# Reshaping a nanobody interface, side chain by side chain

The target is a methylated-DNA-[protein]-cysteine S-methyltransferase DNA binding domain-containing protein: MARKSWQEKLADDKDLPRVEKITDKMSKRWGEGTFVIPAPREVDEIMREVPEGKLITINQIRQILAKKHNATIACPITTGIFAWIAAHAAEEARAEGKKDITPWWRTLKTGGILNEKYPGGIERQKELLEKEGHKIIQKGKKYVVADFEKHLIQL

The starting binder is a nanobody: EVQLVESGGGLVQPGGSLRLSCAASGYTFDDLSFGWYRQAPGKGREFVAAIDWQGNTNYADSVKGRFTISRDNSKNTVYLQMNSLRAEDTAVYYCAARGLILKEFRYWGQGTQVTVSS

Co-folded model of the target and the binder:
């Protein structure tokens, strides 16, 4: 079997989304309630909606998904992984000639931090953000959008 | 790519009824919020009705009590039931949609003509 493409990984829901109870050590830190493990495509759909000049963080995506699924929180691990898959799927589609791709560079880590695992690494995300008027500053080993909070999607 | 396709427009007599449909594709339908807008010749586009992804509805005063917006998520379709139609309801009716993030409608159909005439 050939390895799955990024677009195939994005389309593979594997019984997601799924809402589960917060148990064990998780409840110790996050309280009681539920968490949603989102489907990859619903993360992608949120990322697609971010207009030019605006930004979204992984934490905001989790907030949207928790509200959508009437869960206490969205899974802190899988949401970021699915955003990473969506970013690579978007560049795969662009390489195939598609023009209407997910604007993945507008998605940041919590704190407005660029993600080195996204296609082309920090340099590519920085370049795309700068084309949209953002300024990137280095804080230690991290690259951050200056004044990113002023440009966030208002939830 | 999100696509909205309106149907059900036509010619109807005053006092009559008409049901518009808007079929949506290219997005998870259940996550979309929808609106109907209309535009008469020489006038600006006017809000008619909206239904959010949770099913909450809102209407312009001019259509309240006469028009009903609804959605059928199993058919990926939004409806506008228009009763007690008047000449001033004559317009091109547009379906609009937005996702979970933005408050303004981003996606628009091509429109369907409704003409109310004796």
């Amino acid at each position: 079997m050939a390895r799955k493409s990024w677009q195939e990984k994005l389309a593979d829901d594997k019984d997601l989304p799924r809402v589960e109870k917060i148990t064990d050590k998780m409840s110790k830190r996050w309280g009681e309630g539920t968490f949603v493990i989102p489907a990859p495509r619903e993360v992608d759909e949120i990322m697609r909606e971010v207009p030019e000049g605006k930004l979204i963080t992984i934490n905001q995506i989790r907030q949207i998904l928790a509200k959508k699924h009437n869960a206490t929180i969205a899974c802190p691990i899988t949401t970021g992984i699915f955003a990473w898959i969506a970013a690579h799927a978007a560049e795969e589609a662009r390489a195939e000639g598609k023009k209407d791709i997910t604007p993945w560079w507008r998605t940041l880590k919590t704190g407005g931090i660029l993600n080195e695992k996204y296609p082309g690494g920090i340099e590519r995300q920085k370049e795309l953000l700068e084309k949209e008027g953002h300024k990137i500053i280095q804080k230690g080993k991290k690259y951050v959008v200056a004044d990113f909070e002023k440009h966030l999607i208002q939830l | 790519e999100v696509q909205l396709v309106e149907s059900g427009g036509g010619l109807v007599q005053p006092g009559g009824s008409l049901r518009l449909s808007c079929a949506a594709s290219g997005y998870t339908f259940d996550d979309l919020s929808f609106g109907w807008y209309r535009q008469a010749p020489g006038k600006g586009r006017e809000f008619v009705a909206a239904i959010d992804w949770q099913g909450n509805t809102n209407y312009a005063d001019s259509v309240k009590g006469r028009f009903t917006i609804s959605r059928d998520n199993s058919k990926n379709t939004v409806y506008l039931q228009m009763n007690s139609l008047r000449a001033e309801d004559t317009a091109v009716y547009y379906c609009a949609a937005r996702g979970l993030i933005l408050k303004e409608f981003r996606y628009w159909g091509q429109g369907t003509q409704v003409t109310v005439s004796s």

The site combines charged helical residues (Glu42, Glu45, Glu49, Lys68) with a hydrophobic patch that includes Val50, Ile64 and Ile153. The nanobody meets it with three loops, CDR1, CDR2 and CDR3. Numbering runs sequentially along each chain, not by an antibody scheme.

All structures and binding effects here are computed, not measured. Each trial makes two swaps in the best nanobody so far, called the reference.

## The loops around target Lys68 and Glu49

The binder's Trp53 rests against target Lys68, while its neighbour Gln54 has no lasting contact. Would phenylalanine in place of Trp53, with asparagine in place of Gln54, be a step backward? Yes, predicted binding worsens. No reliable bound arrangement emerges. The smaller ring may cover the lysine less well, but either swap could be responsible.

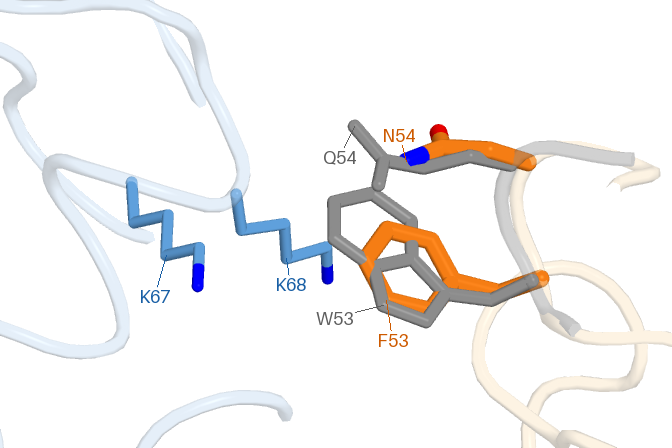
Phenylalanine in place of Trp53 and asparagine in place of Gln54, with old side chains gray, new ones orange, and target Lys67 and Lys68 blue. These views use one predicted model apiece and draw its polar contacts as dashes; some don't hold up in repeat predictions, and the text doesn't count them.

In CDR3, Gly99 grazes target Glu49, and Arg106 hydrogen-bonds to that glutamate's backbone. What do asparagine in place of Gly99 and lysine in place of Arg106 do to affinity? They lower it sharply in the prediction, leaving the docking uncertain. Lysine keeps the charge but lacks arginine's reach, and the loop may need glycine's flexibility.

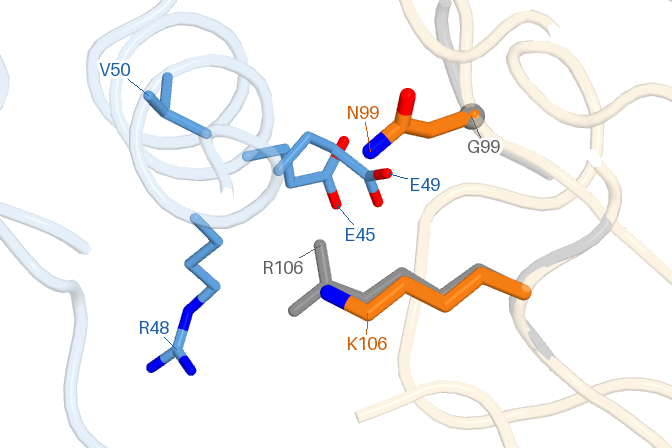
Asparagine in place of Gly99 and lysine in place of Arg106, overlaid on the reference pose beside target Glu45, Arg48, Glu49 and Val50.

The binder's Asp31 forms a salt bridge with target Lys68 but sits near the like charges of target Glu42 and Glu45. Its Tyr107 lies against target Glu49 and hydrogen-bonds to it. Would you expect alanine in place of Asp31 and isoleucine in place of Tyr107 to destabilise the complex? Yes, it is predicted to be far less stable, with no convincing placement. Neither new side chain can hydrogen-bond, which may suit this charged surface poorly.

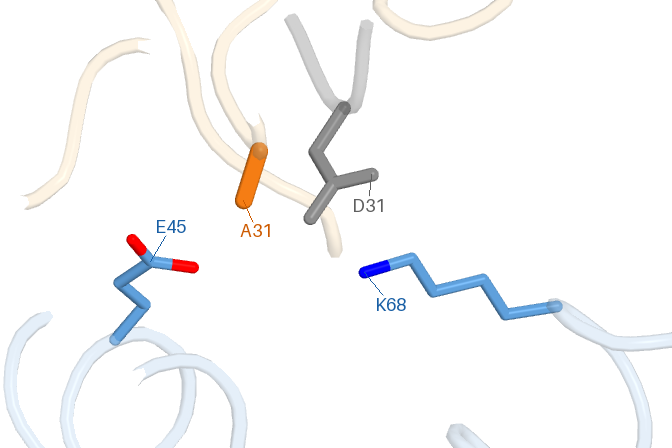
Alanine in place of Asp31, near target Glu45 and Lys68.

In CDR1, Tyr27 lies across target Glu45 and Glu49, and Asp31 still pairs with target Lys68. What happens with tryptophan in place of Tyr27 and serine in place of Asp31? Predicted binding goes up greatly, and this becomes the reference.

Trp27 keeps both glutamate contacts and reaches target Arg48. Ser31 hydrogen-bonds to target Lys68, whose salt bridge passes to the binder's Asp30. Binder Trp53 and Leu100 also pick up target Lys67 and Ile46, respectively. Broader packing and less repulsion from the acidic helix could both contribute.

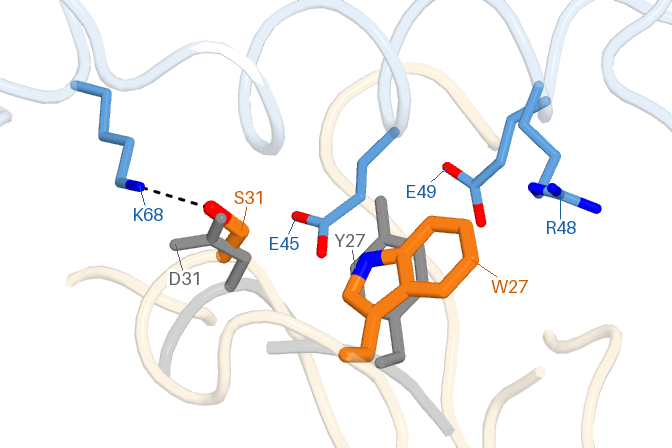
Tryptophan in place of Tyr27 and serine in place of Asp31, with target Glu45, Arg48, Glu49 and Lys68.

The binder's Trp27 now spans target Glu45, Arg48 and Glu49, and its Leu102 also touches that last residue. How would you characterise tyrosine in place of Trp27 with arginine in place of Leu102? Neutral: predicted binding is about the same, and the reference stays.

Tyr27 gives up target Arg48 but hydrogen-bonds to target Glu49. Arg102 bonds to that glutamate's backbone and meets target Pro51. Either these contacts compensate, or the earlier gain depends little on tryptophan.

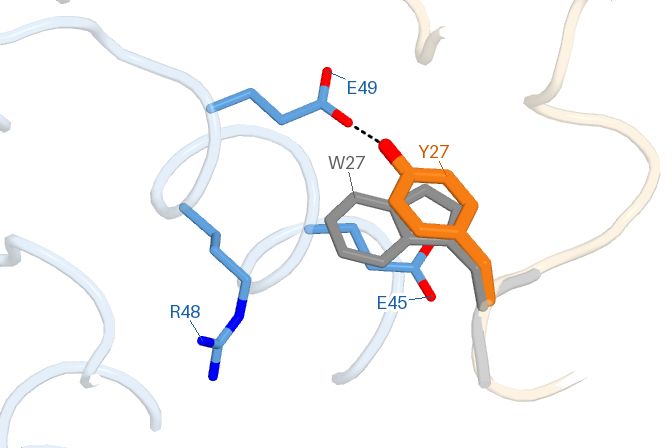
Tyrosine in place of Trp27, beside target Glu45, Arg48 and Glu49.

## CDR3 and the hydrophobic patch

The binder's Leu100 nestles against target Ile46 and Ile64, its backbone bonded to target Glu49, while Asp30 holds the salt bridge to target Lys68. In which direction do asparagine in place of Asp30 and phenylalanine in place of Leu100 push binding? Steeply downward, the prediction says, with no dependable pose. Losing the charge pair may hurt, as may fitting a rigid ring into leucine's space.

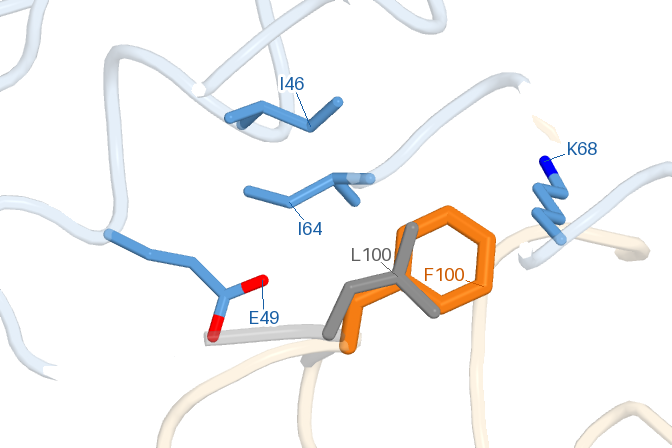
Phenylalanine in place of Leu100, among target Ile46, Glu49, Ile64 and Lys68.

The binder's Ile101 contacts target Glu49, Val50, Ile64 and Ile153, whereas its Arg106 now only skims the surface. Would glycine in place of Ile101 and lysine in place of Arg106 be a step backward? Yes, predicted binding worsens greatly, and the nanobody cannot be placed reliably. Glycine removes a side chain from the hydrophobic patch, a plausible cause, although both variants with Lys106 fare badly.

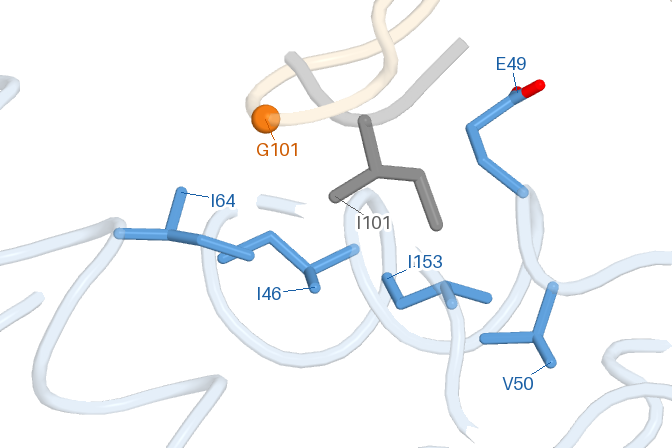
Glycine in place of Ile101, with target Ile46, Glu49, Val50, Ile64 and Ile153.

With Ile101 on that patch, the reference rests Trp53 against target Lys67 and Lys68. What do tyrosine in place of Trp53 and leucine in place of Ile101 do to affinity? They raise predicted affinity, and both are carried forward.

Tyr53 keeps only target Lys68, which binder Leu100 now touches too. Leu101 contacts target Glu49, Val50 and Ile153, and its backbone bonds to the glutamate as Leu100's lets go. Leucine's different branching may seat the loop better, though its share cannot be separated from tyrosine's.

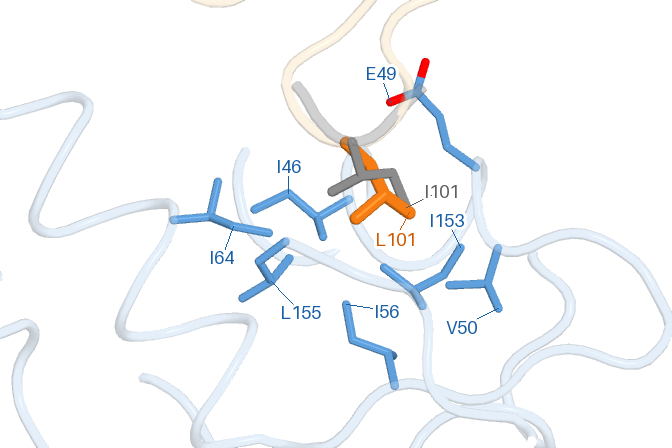
Leucine in place of Ile101, with target residues including Glu49, Val50, Ile64 and Ile153.

Those new side chains cover target Lys68 and the hydrophobic patch. What happens with glycine in place of Tyr53 and tyrosine in place of Leu101? Predicted binding falls a long way, and no trustworthy pose remains. Glycine offers the lysine no packing surface, and tyrosine may be too bulky or polar for the patch.

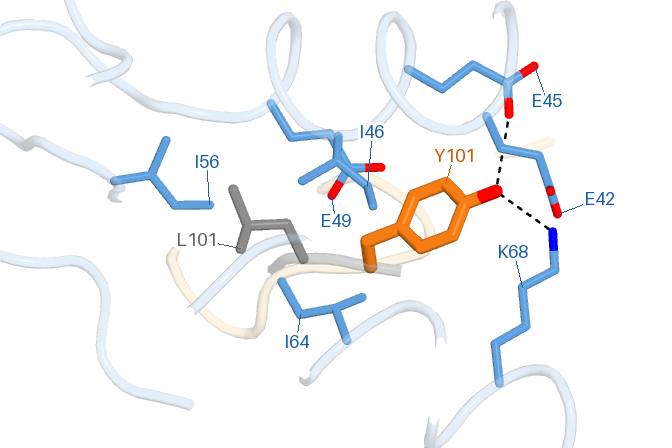
Tyrosine in place of Leu101, with target residues including Ile46, Glu49, Ile56 and Ile64.

## Along the acidic helix

The binder's Leu102 now just brushes target Glu49, Pro51 and Ile153, while its Arg106 bonds to the glutamate's backbone. How would you characterise serine in place of Leu102 with histidine in place of Arg106? Unfavourable: predicted binding suffers. Ser102 hydrogen-bonds to target Glu49, but His106 makes no steady contact and binder Tyr107 loses its bond. The new interaction apparently does not repay the losses.

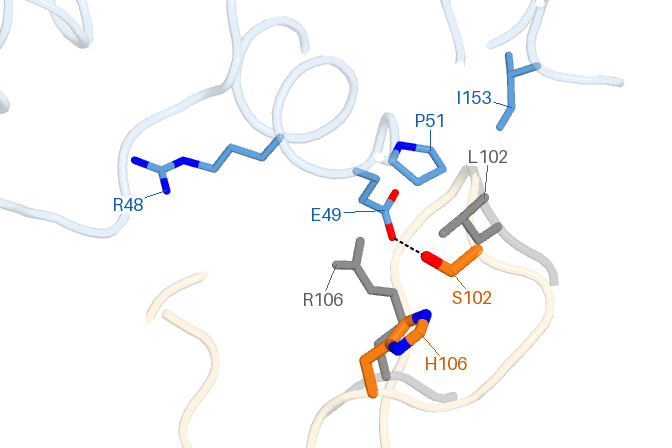
Serine in place of Leu102 and histidine in place of Arg106, near target Arg48, Glu49, Pro51 and Ile153.

In this reference, Trp27 hydrogen-bonds to target Glu45 as well as lying along the helix, and Arg98 hardly reaches target Glu49. In which direction do tyrosine in place of Trp27 and tyrosine in place of Arg98 push binding? Far downward, by prediction.

Tyr27 touches target Glu45 and bonds to target Glu49, while Tyr98 finds no steady partner. Binder Gly99 and Tyr107 lose their bonds to target Glu49. Since Tyr27 is tolerated in an earlier pairing, Arg98 may matter indirectly, perhaps by supporting CDR3.

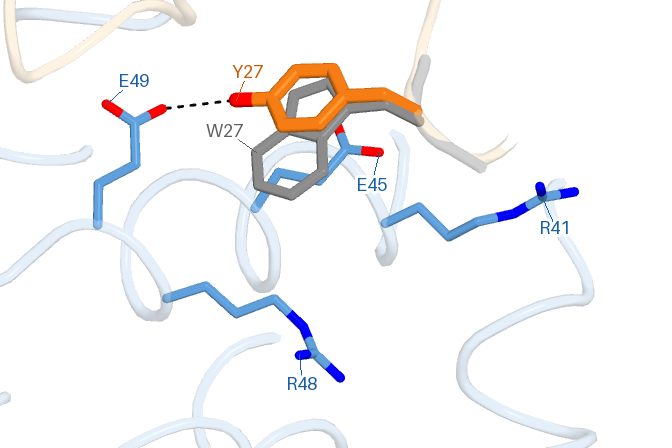
Tyrosine in place of Trp27, with target Arg41, Glu45, Arg48 and Glu49.

The binder's Thr28 grips target Glu45 through backbone and side-chain hydrogen bonds, while Leu102 only brushes the target. Would you expect serine in place of Thr28 and alanine in place of Leu102 to destabilise the complex? Yes, modelled stability drops. Yet Ser28 keeps those bonds, and Ala102 settles against target Glu49 with a backbone bond. Binder Tyr107 loses its bond, but the contacts offer no clear explanation.

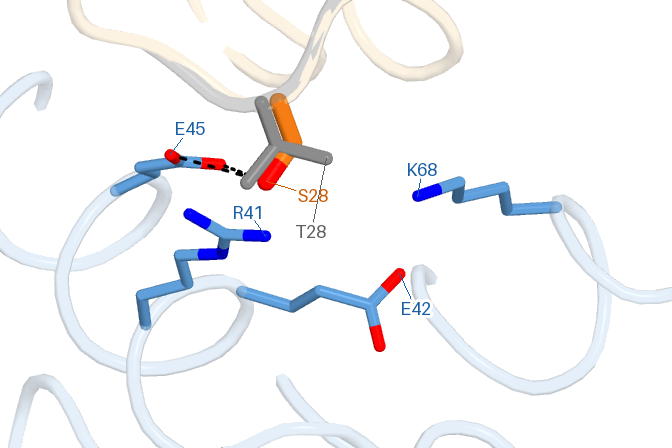
Serine in place of Thr28, beside target Arg41, Glu42, Glu45 and Lys68.

## Target Lys68 and the edges of the site

The binder's Tyr53 leans on target Lys68, and its Tyr107 bonds to target Glu49. Would phenylalanine in place of Tyr53 and proline in place of Tyr107 be a step backward? Yes, a large one in predicted binding. Phe53 still meets the lysine, but Pro107 has no lasting contact. Proline's constrained backbone may disturb the base of CDR3, though the missing hydroxyl at 53 could also count.

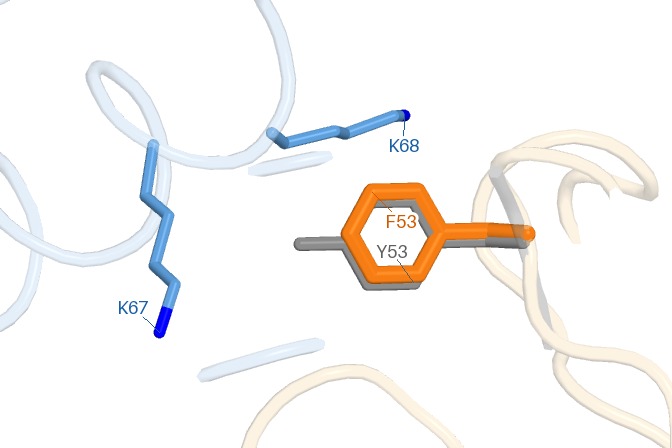
Phenylalanine in place of Tyr53, beside target Lys67 and Lys68.

The binder's Ser31 bonds to target Lys68, and its Leu101 occupies the hydrophobic patch. What do lysine in place of Ser31 and histidine in place of Leu101 do to affinity? They lower predicted affinity greatly, and the nanobody docks differently.

Lys31 has no steady partner. His101 leaves target Val50 and Ile153, hydrogen-bonding to target Glu45 and touching Ile46, Glu49 and Lys68 there. A positive charge near the target's lysine and a polar ring on the patch both look mismatched.

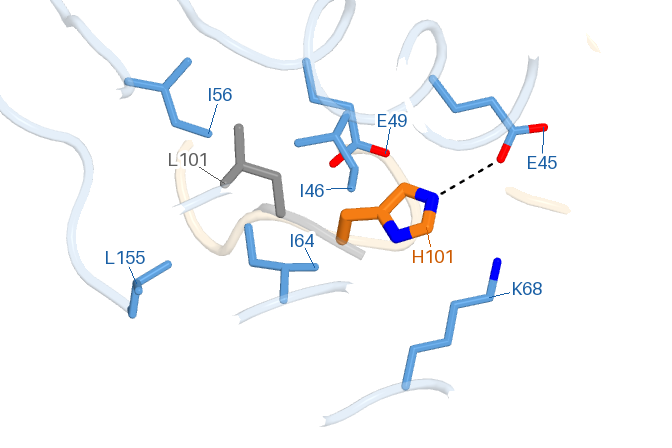
Histidine in place of Leu101, with target residues including Glu45, Ile46, Glu49 and Lys68.

Return to the binder tyrosines that meet target Lys68 and Glu49. Would you expect leucine in place of Tyr53 and histidine in place of Tyr107 to destabilise the complex? Yes, it is predicted to be less stable. Leu53 scarcely reaches the lysine and His107 holds no steady contact, suggesting that these smaller side chains cover the site less well.

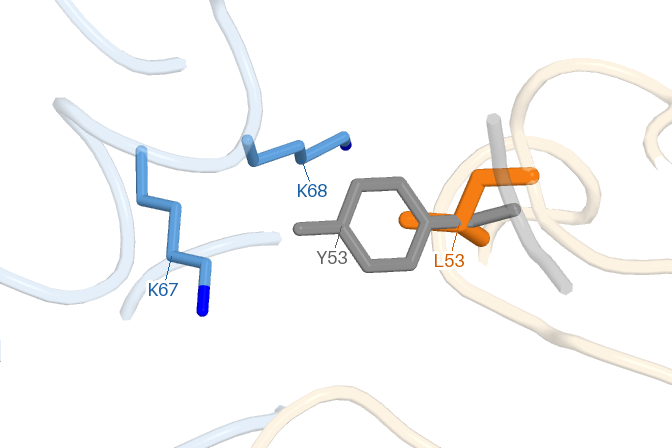
Leucine in place of Tyr53, near target Lys67 and Lys68.

The binder's Asp30 now only grazes target Lys68, while its Tyr107 still bonds to target Glu49. What happens with threonine in place of Asp30 and tryptophan in place of Tyr107? Predicted binding goes up, giving a new reference.

Thr30 hydrogen-bonds to target Lys68. Trp107 has no steady target contact, so the tyrosine's bond appears dispensable. Binder Leu100 and Leu102 gain backbone bonds to target Glu49, and Leu101 reaches target Ile56, but similar shifts occur in losing variants. The gain may instead reflect threonine's bond, or tryptophan supporting the loop.

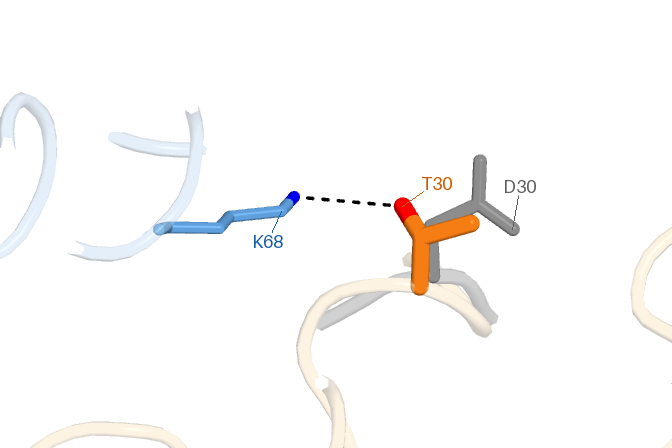
Threonine in place of Asp30, beside target Lys68.

## What this target wants

The best design carries Trp27, Thr30, Ser31, Tyr53, Leu101 and Trp107, and is predicted to bind far better than the start: EVQLVESGGGLVQPGGSLRLSCAASGWTFTSLSFGWYRQAPGKGREFVAAIDYQGNTNYADSVKGRFTISRDNSKNTVYLQMNSLRAEDTAVYYCAARGLLLKEFRWWGQGTQVTVSS

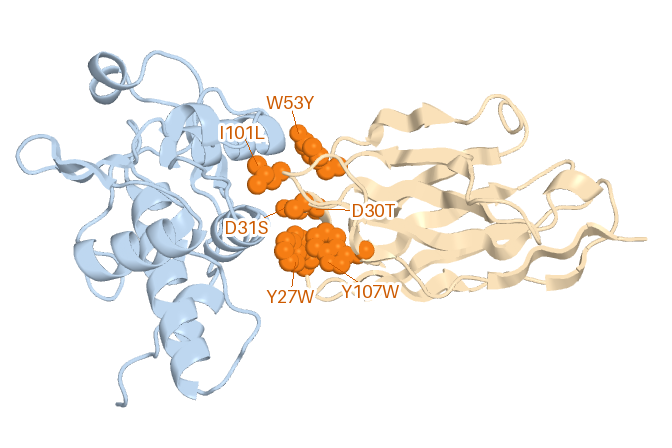
The final complex, with the target pale blue, the binder pale orange, and side chains that differ from the start as orange spheres.

The predictions favour medium-sized aliphatic side chains at binder positions 100 and 101. Leucines there cover target Ile46, Val50, Ile56, Ile64 and Ile153, while the backbone of binder residues 100 to 102 bonds to target Glu49. Along the acidic helix, they favour an aromatic ring at 27 and retaining Thr28 against target Glu45. Around target Lys68, they favour small, neutral hydroxyl side chains at 30 and 31, with tyrosine or tryptophan at 53. A large aromatic suits 107 even without direct contact.

Because the swaps come in pairs, the warnings are inferences. In the binder, the predictions favour keeping Arg98, Gly99 and Arg106, and avoiding a ring at 100, glycine or polar rings at 101, a shrunken side chain at 53 or 102, a positive charge at 31, and proline at 107.